Antibody design against a GIY-YIG domain-containing protein

The surface this antibody covers, on a bacterial GIY-YIG domain-containing protein, consists of an isoleucine-rich loop and neighboring strands. It offers hydrophobic side chains for packing and exposed backbone for hydrogen bonds.

Target sequence: MVNDMAQEEIVTVIGSSGQKYEFAVFRWGQAFNPVGGVYLVLRKRIGIISTHDILYIGQTGDLSERFDDHHKQGCFDRNARTHIGVRVENLEAARLAIERDRLGNYKTACNF

Starting heavy and light variable domains: VH: DVQLQESGPSLVKPSQTLSLTCSVTGDSITSEHWSWIRKFPGNRLEYMGYVTKNGLTKYNPSLKSRISITRDTSKNQYYLDLNSVTTEDTATYYCANGKGDYWGQGTLVTVSA VL: DIVLTQSPATLSVTPGNSVSLSCRASQSVDEYLHWYQQKSHESPRLLIKAATTLESGIPSRFSGSGSGTDFTLSINSVETEDFGMYFCQQSEESPLTFGGGTKLEIK

Here is the predicted structure of the unmutated complex.
Amino acid sequence: MVNDMAQEEIVTVIGSSGQKYEFAVFRWGQAFNPVGGVYLVLRKRIGIISTHDILYIGQTGDLSERFDDHHKQGCFDRNARTHIGVRVENLEAARLAIERDRLGNYKTACNF
Amino acid sequence: DVQLQESGPSLVKPSQTLSLTCSVTGDSITSEHWSWIRKFPGNRLEYMGYVTKNGLTKYNPSLKSRISITRDTSKNQYYLDLNSVTTEDTATYYCANGKGDYWGQGTLVTVSA
Amino acid sequence: DIVLTQSPATLSVTPGNSVSLSCRASQSVDEYLHWYQQKSHESPRLLIKAATTLESGIPSRFSGSGSGTDFTLSINSVETEDFGMYFCQQSEESPLTFGGGTKLEIK
């Protein structure tokens, strides 16, 4: 995913199935390896605890290129995105199933 | 208009479970995140953990698997359970909302043989 | 864990004078640094959120500055009700941590 051994924040998302999914959180602009994954576009809340709003839920076969010219970039910018949550998954069928399960339980600002 | 009130025993013996209740009025327990913080003798504060509005929990790793934060939405309460306490768990325990703008008054819990 | 070091440990001041309290983080916390006041026998009170944002109901004589690793809480023209403990707290990463506090006392 990345060549970084620093401590990373984790965001947990619950799918409509009840399944929990953990995402490693990085600042917007993080370089990723060319691997498949499911991802969250996040806005870190201003507050005394470490929480994030989920702006967009997606998947890609290549995390290294997904965020350079994203079709929802305008929406992310309008919603003051700050971070990306990622979960590596190289099997396309699995990525699509996880994306569908997560979207069934969240109303994000940028998926609709 | 949000109010939080801690309740529970003031004295707990070593190796027992410390159990506290936070009663919340003026807001629904499911509309916000809810926290437990403690202050040790000597003015050292520790953020113990929180439960999210979705029921997920985040715990301070220093408490390992000893901590549990749960809630009862029908009573509008959330709870702290801290297992296997020692005298080093003697502290004033506070509940607070996740924004940090409302706090309970605090309850001193002494762990003593 | 991110360690927050507050200095000085104790600060004596005559009411009417201004003071600055320091909080230094062991690594960058960006803007996710918050300030609390705690008076004797009271709960902590959030003063400043995200380094610089004054909470509702907090007097304008309080202000915050800094980002990254070095942060300052300033109190312009200290009043007698300002004496007590002051803590910084970071929310950049888990575990959330507090500084050791600065005691503000009457000179």

Numbering runs sequentially along each chain, and antibody residues are labelled heavy or light. Every structure and outcome here is computed, with no experiment behind it. Each trial modifies the parent sequence, meaning the best design so far.

1. Problem: Heavy Y50 rests against target I49 and hydrogen-bonds to the backbone of target S50. What does heavy Y50I do to predicted affinity? Solution: Lowers it sharply, leaving no reliable pose. Isoleucine stays hydrophobic but lacks the ring and hydroxyl, and this site probably needs one or both.

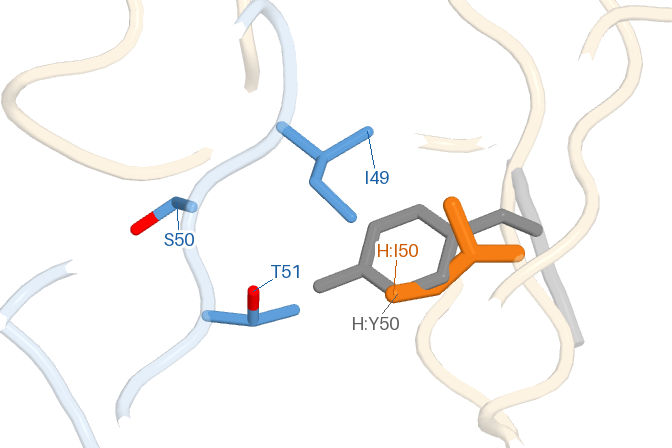
Heavy Y50I beside target I49, S50 and T51, with the old side chain gray, the new one orange and target residues blue. In every panel, a dashed line is a polar contact in that particular model; the discussion ignores those that don't recur across predictions.

2. Problem: Heavy G98 grazes target I48 and I49. What's the likely effect of heavy G98H? Solution: A large predicted loss in binding. No dependable pose emerges, perhaps because a ring cannot fit where glycine sits.

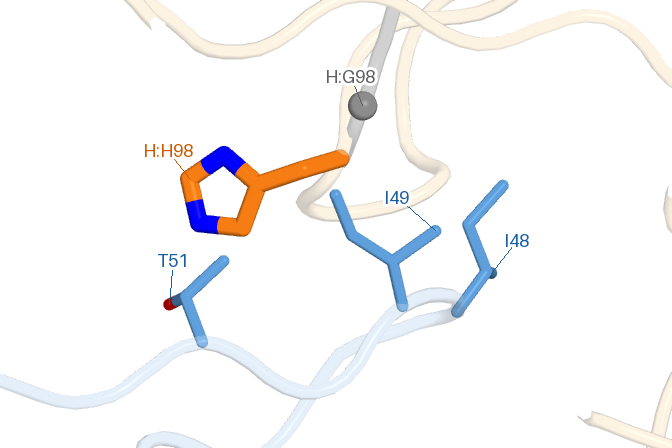
Heavy G98H with target I48, I49 and T51.

3. Problem: Light Y32 lies against target K44. Does light Y32H weaken or strengthen the modelled grip? Solution: Strengthens it, and this becomes the parent sequence. The smaller ring meets target I46 and the pose shifts. Heavy T52 reaches target T51, heavy L56 moves to target V13, and heavy K53 leaves the like-charged target R45. The gain may come from this wider rearrangement.

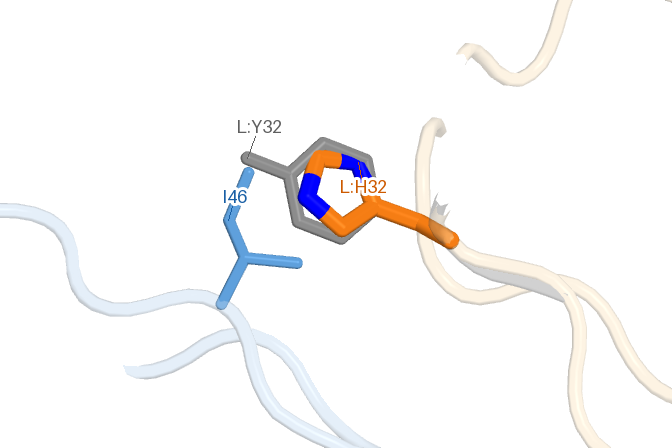
Light Y32H with target I46, the old binder superimposed on the new pose.

4. Problem: Heavy N54 hydrogen-bonds to the backbone of target H52. Does heavy N54Y make the association less stable? Solution: Yes, it is predicted to be less stable. Tyrosine leans on target D53 instead, and a ring against an acidic residue seems a poor exchange for that hydrogen bond.

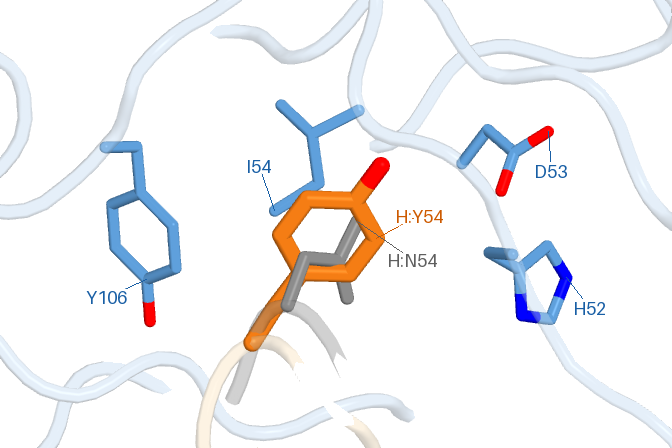
Heavy N54Y with target H52, D53, I54 and Y106.

5. Problem: Heavy S35 brushes target I49, heavy G55 skims target T12 and Y106, and light E92 just reaches target K44 and I46. What do heavy S35F, heavy G55I and light E92L together do to predicted affinity? Solution: Lower it. The phenylalanine contacts target I48 and I49, the isoleucine contacts target N105 and Y106, and the leucine adds little. Heavy H33 and Y47 lose target I49, so new bulk may displace useful packing, though no single change can be blamed.

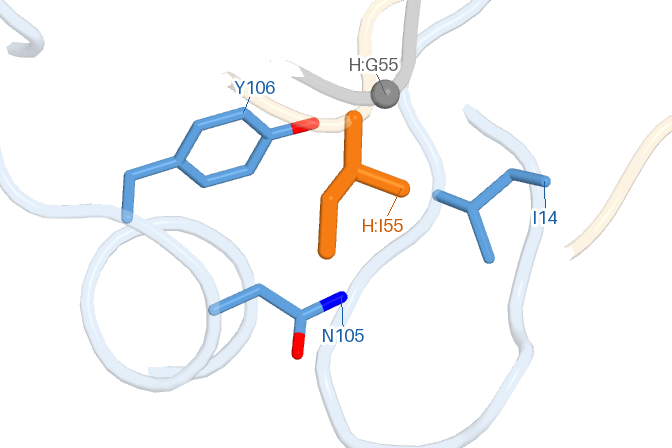
Heavy G55I with target I14, N105 and Y106.

6. Problem: Heavy S35 has only glancing contact with target I49. What's the likely effect of heavy S35L? Solution: No real change in predicted binding, so the parent sequence stays. Leucine packs against target I49, but the pose shifts, heavy Y47 loses that residue, and heavy Y50 loses its bond to target S50. Gains and losses apparently cancel.

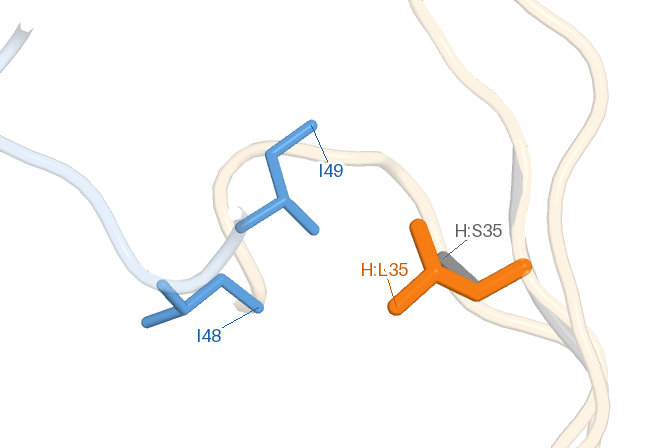
Heavy S35L with target I48 and I49, the old binder superimposed on the new pose.

7. Problem: Heavy Y50 contacts target I49 and S50, and heavy T52 contacts target T51. Light S91 bonds to the backbone of target G47 and touches target I48 and I49. Do heavy Y50A, heavy T52K and light S91N weaken or strengthen the modelled grip? Solution: Weaken it greatly, with no trustworthy pose. Losing the tyrosine could be enough, as trial 1 suggests, but these changes are not separated.

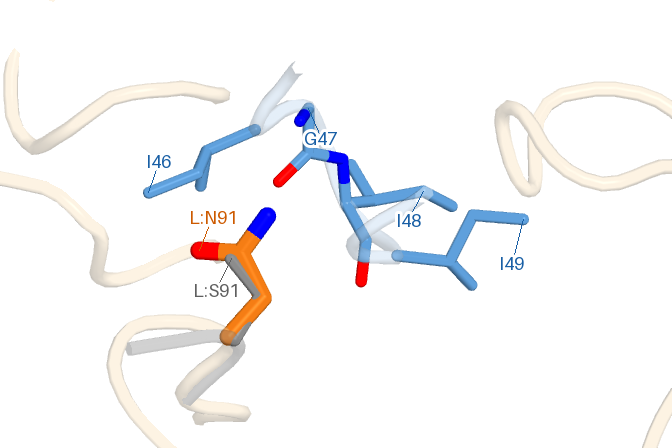
Light S91N with target I46, G47, I48 and I49, the variant superimposed on the earlier pose.

8. Problem: Light H34 packs against target I48 and bonds to the backbone of target G47. Does light H34N make the association less stable? Solution: No, predicted stability is about the same, and the change is not kept. Asparagine retains the packing but drops the bond, while light S94 gains one to target E9. The lost bond seems replaceable.

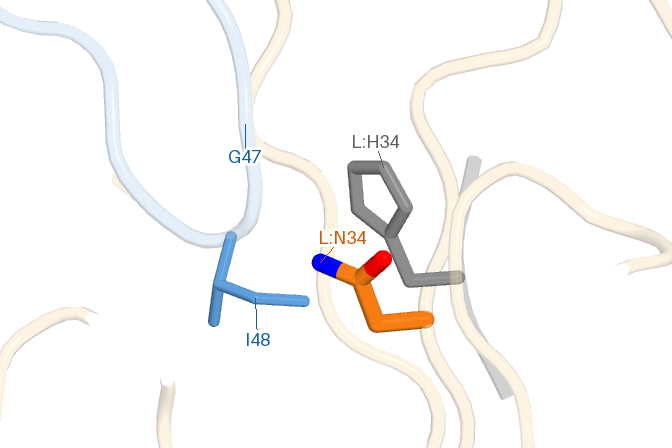
Light H34N with target G47 and I48.

9. Problem: Heavy K58 forms a salt bridge with target E9, touches target V11 and hydrogen-bonds to target S50 and H52. What does heavy K58S do to predicted affinity? Solution: Raises it, giving a new parent sequence. Serine bonds to target E9 and the backbone of target I10. Heavy Y50 also gains a bond to target E9, and light S91 one to target S50. Removing the long lysine plausibly allows a polar network worth more than the salt bridge.

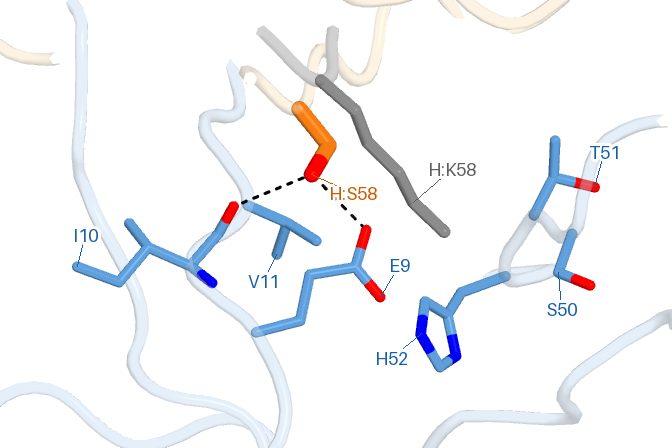
Heavy K58S with target E9, I10, V11, S50, T51 and H52.

10. Problem: Heavy L56 nestles among target V11, V13 and I54. What's the likely effect of heavy L56S? Solution: A large loss in predicted binding. Serine only skims target T12, V13 and Y106, and the bonds from heavy Y50 to target E9 and heavy S58 to target I10 disappear. Leucine probably anchors this region by covering a hydrophobic patch.

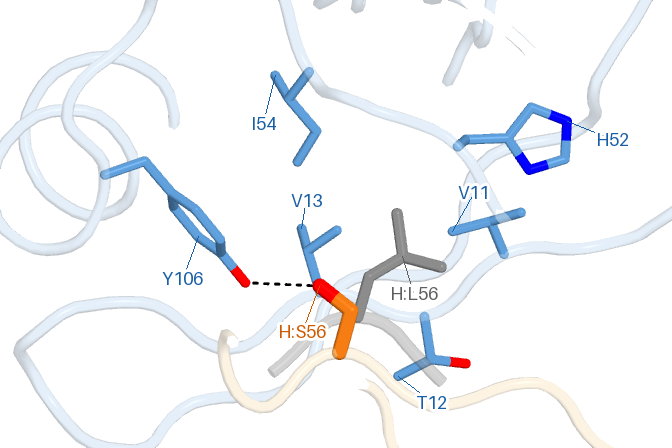
Heavy L56S with target V11, T12, V13, H52, I54 and Y106.

11. Problem: Heavy L56 covers that same patch, light S91 bonds to target G47 and S50, and light S91 and L96 both touch target I49. Do heavy L56D, light S91I and light L96R weaken or strengthen the modelled grip? Solution: Weaken it severely, and the pose becomes uncertain. Burying charges against hydrophobic residues is a likely cost, as is losing the serine hydroxyl, but their shares are unknown.

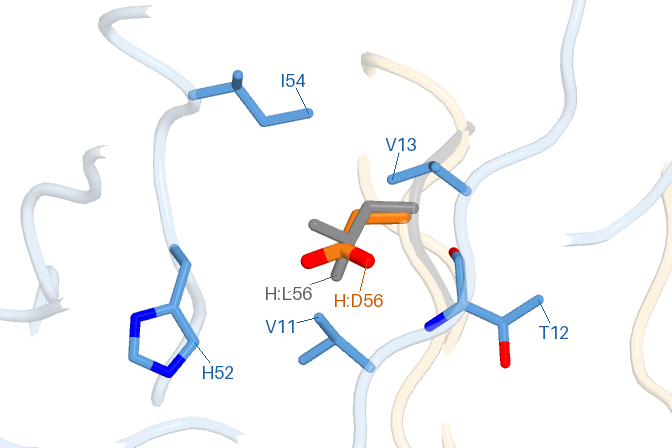
Heavy L56D with target V11, T12, V13, H52 and I54, the variant superimposed on the earlier pose.

12. Problem: Heavy G98 sits at the edge of target I48 and I49. Does heavy G98V make the association less stable? Solution: Yes, computed stability falls. Valine contacts target I49 and T51 and adds a backbone hydrogen bond, but heavy Y50 loses target I49 and heavy T52 loses target T51. Together with trial 2, this suggests that glycine leaves room the target loop needs.

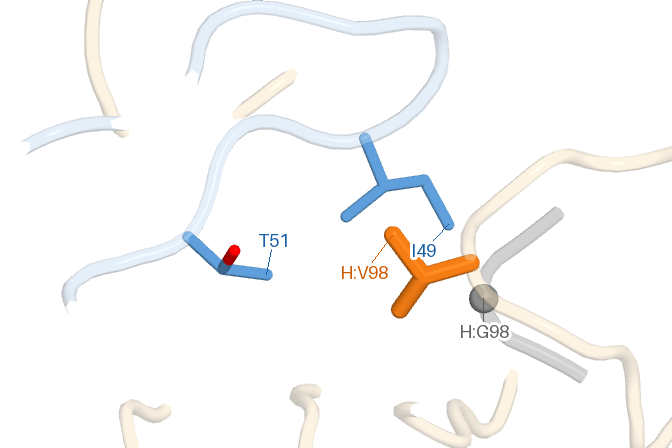
Heavy G98V with target I49 and T51.

13. Problem: Light L96 lies against target I49. What does light L96Q do to predicted affinity? Solution: Nothing meaningful, and the parent sequence stands. Glutamine keeps that contact and bonds to the backbone of target S50, while heavy H33 and G98 also gain bonds. These may only repay the cost of taking a polar group out of water.

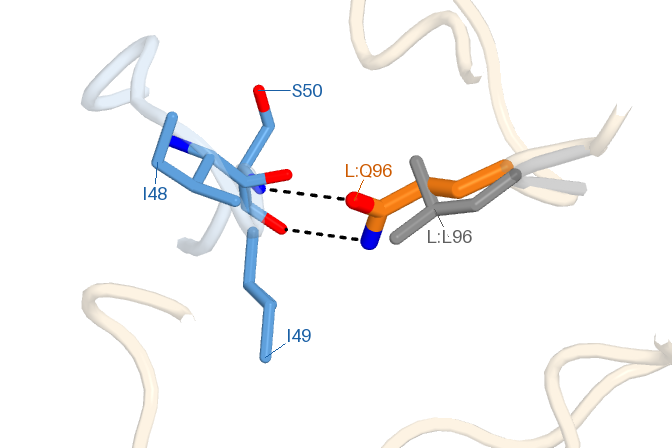
Light L96Q with target I48, I49 and S50.

14. Problem: Heavy T57 pairs backbone to backbone with target T12, light E31 has no lasting target contact, and light L96 touches target I49. What's the likely effect of combining heavy T57Y, light E31K and light L96Q? Solution: A predicted gain in binding, and all three enter the parent sequence. Tyrosine keeps the backbone pairing and adds packing against target I14. Lysine makes no steady contact, glutamine trades target I49 for a bond to the backbone of target S50, and light H34 loses its bond to target G47. Light L96Q alone is neutral, so the gain could reflect the ring, the charge reversal or the combination.

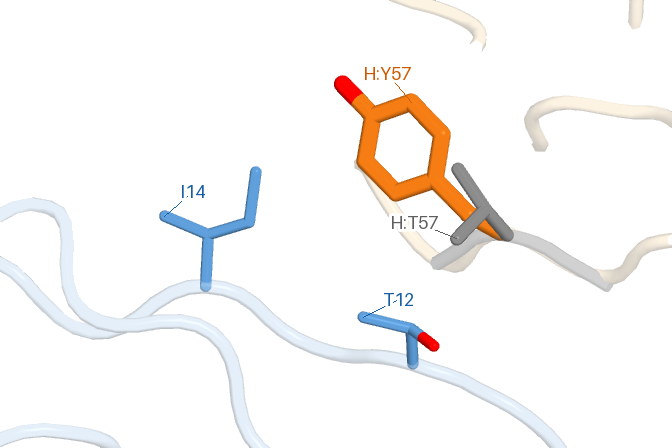
Heavy T57Y with target T12 and I14.

15. Problem: Light H34 now simply rests against target I48. Does light H34R weaken or strengthen the modelled grip? Solution: Weakens it drastically, with no convincing pose. Since the compact, neutral asparagine is tolerated in trial 8, arginine is probably too long or too charged to sit beside this isoleucine.

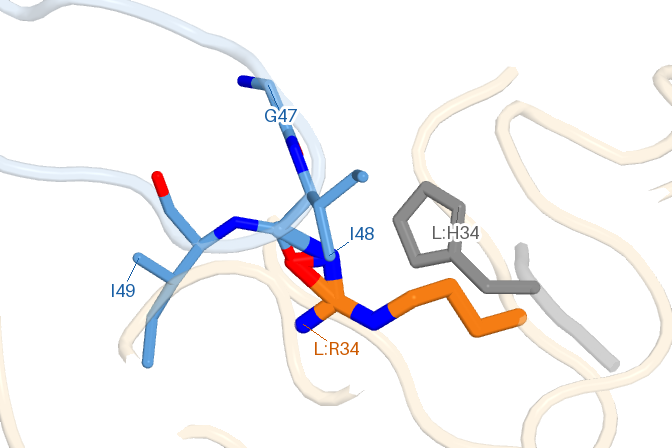
Light H34R with target G47, I48 and I49.

The best design comes from trial 14 and carries heavy T57Y and K58S with light E31K, Y32H and L96Q. It is predicted to bind far better than the starting design, and its interface is modelled with confidence.

Final sequence: VH: DVQLQESGPSLVKPSQTLSLTCSVTGDSITSEHWSWIRKFPGNRLEYMGYVTKNGLYSYNPSLKSRISITRDTSKNQYYLDLNSVTTEDTATYYCANGKGDYWGQGTLVTVSA VL: DIVLTQSPATLSVTPGNSVSLSCRASQSVDKHLHWYQQKSHESPRLLIKAATTLESGIPSRFSGSGSGTDFTLSINSVETEDFGMYFCQQSEESPQTFGGGTKLEIK

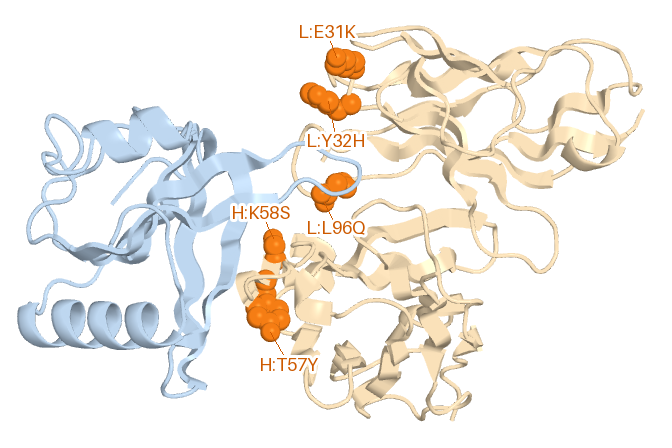
The final complex, with the target pale blue, the binder pale orange and side chains that differ from the start as orange spheres.

On this target, the predictions favor enclosing the isoleucine-rich loop while hydrogen-bonding to its backbone. Light H32 covers target I46, light H34 and L46 meet target I48, and the aromatic heavy Y47 and Y50 meet target I49. Neutral polar residues at light Q89, S91 and Q96 supply the bonds, although leucine does about as well at light 96 when compared alone.

Along the strands, the predictions favor hydrophobic heavy L56 against target V11 and I54, and small, polar heavy S58 beside target E9 and I10. Heavy Y57 pairs with target T12 and covers target I14, though its own contribution is untested.

They argue against removing the tyrosine at heavy 50, making heavy 56 polar, enlarging heavy G98, swapping heavy N54 for tyrosine or putting arginine at light 34. Added bulk that displaces existing packing around target I49 brings no predicted gain in these trials, even when it makes contacts of its own.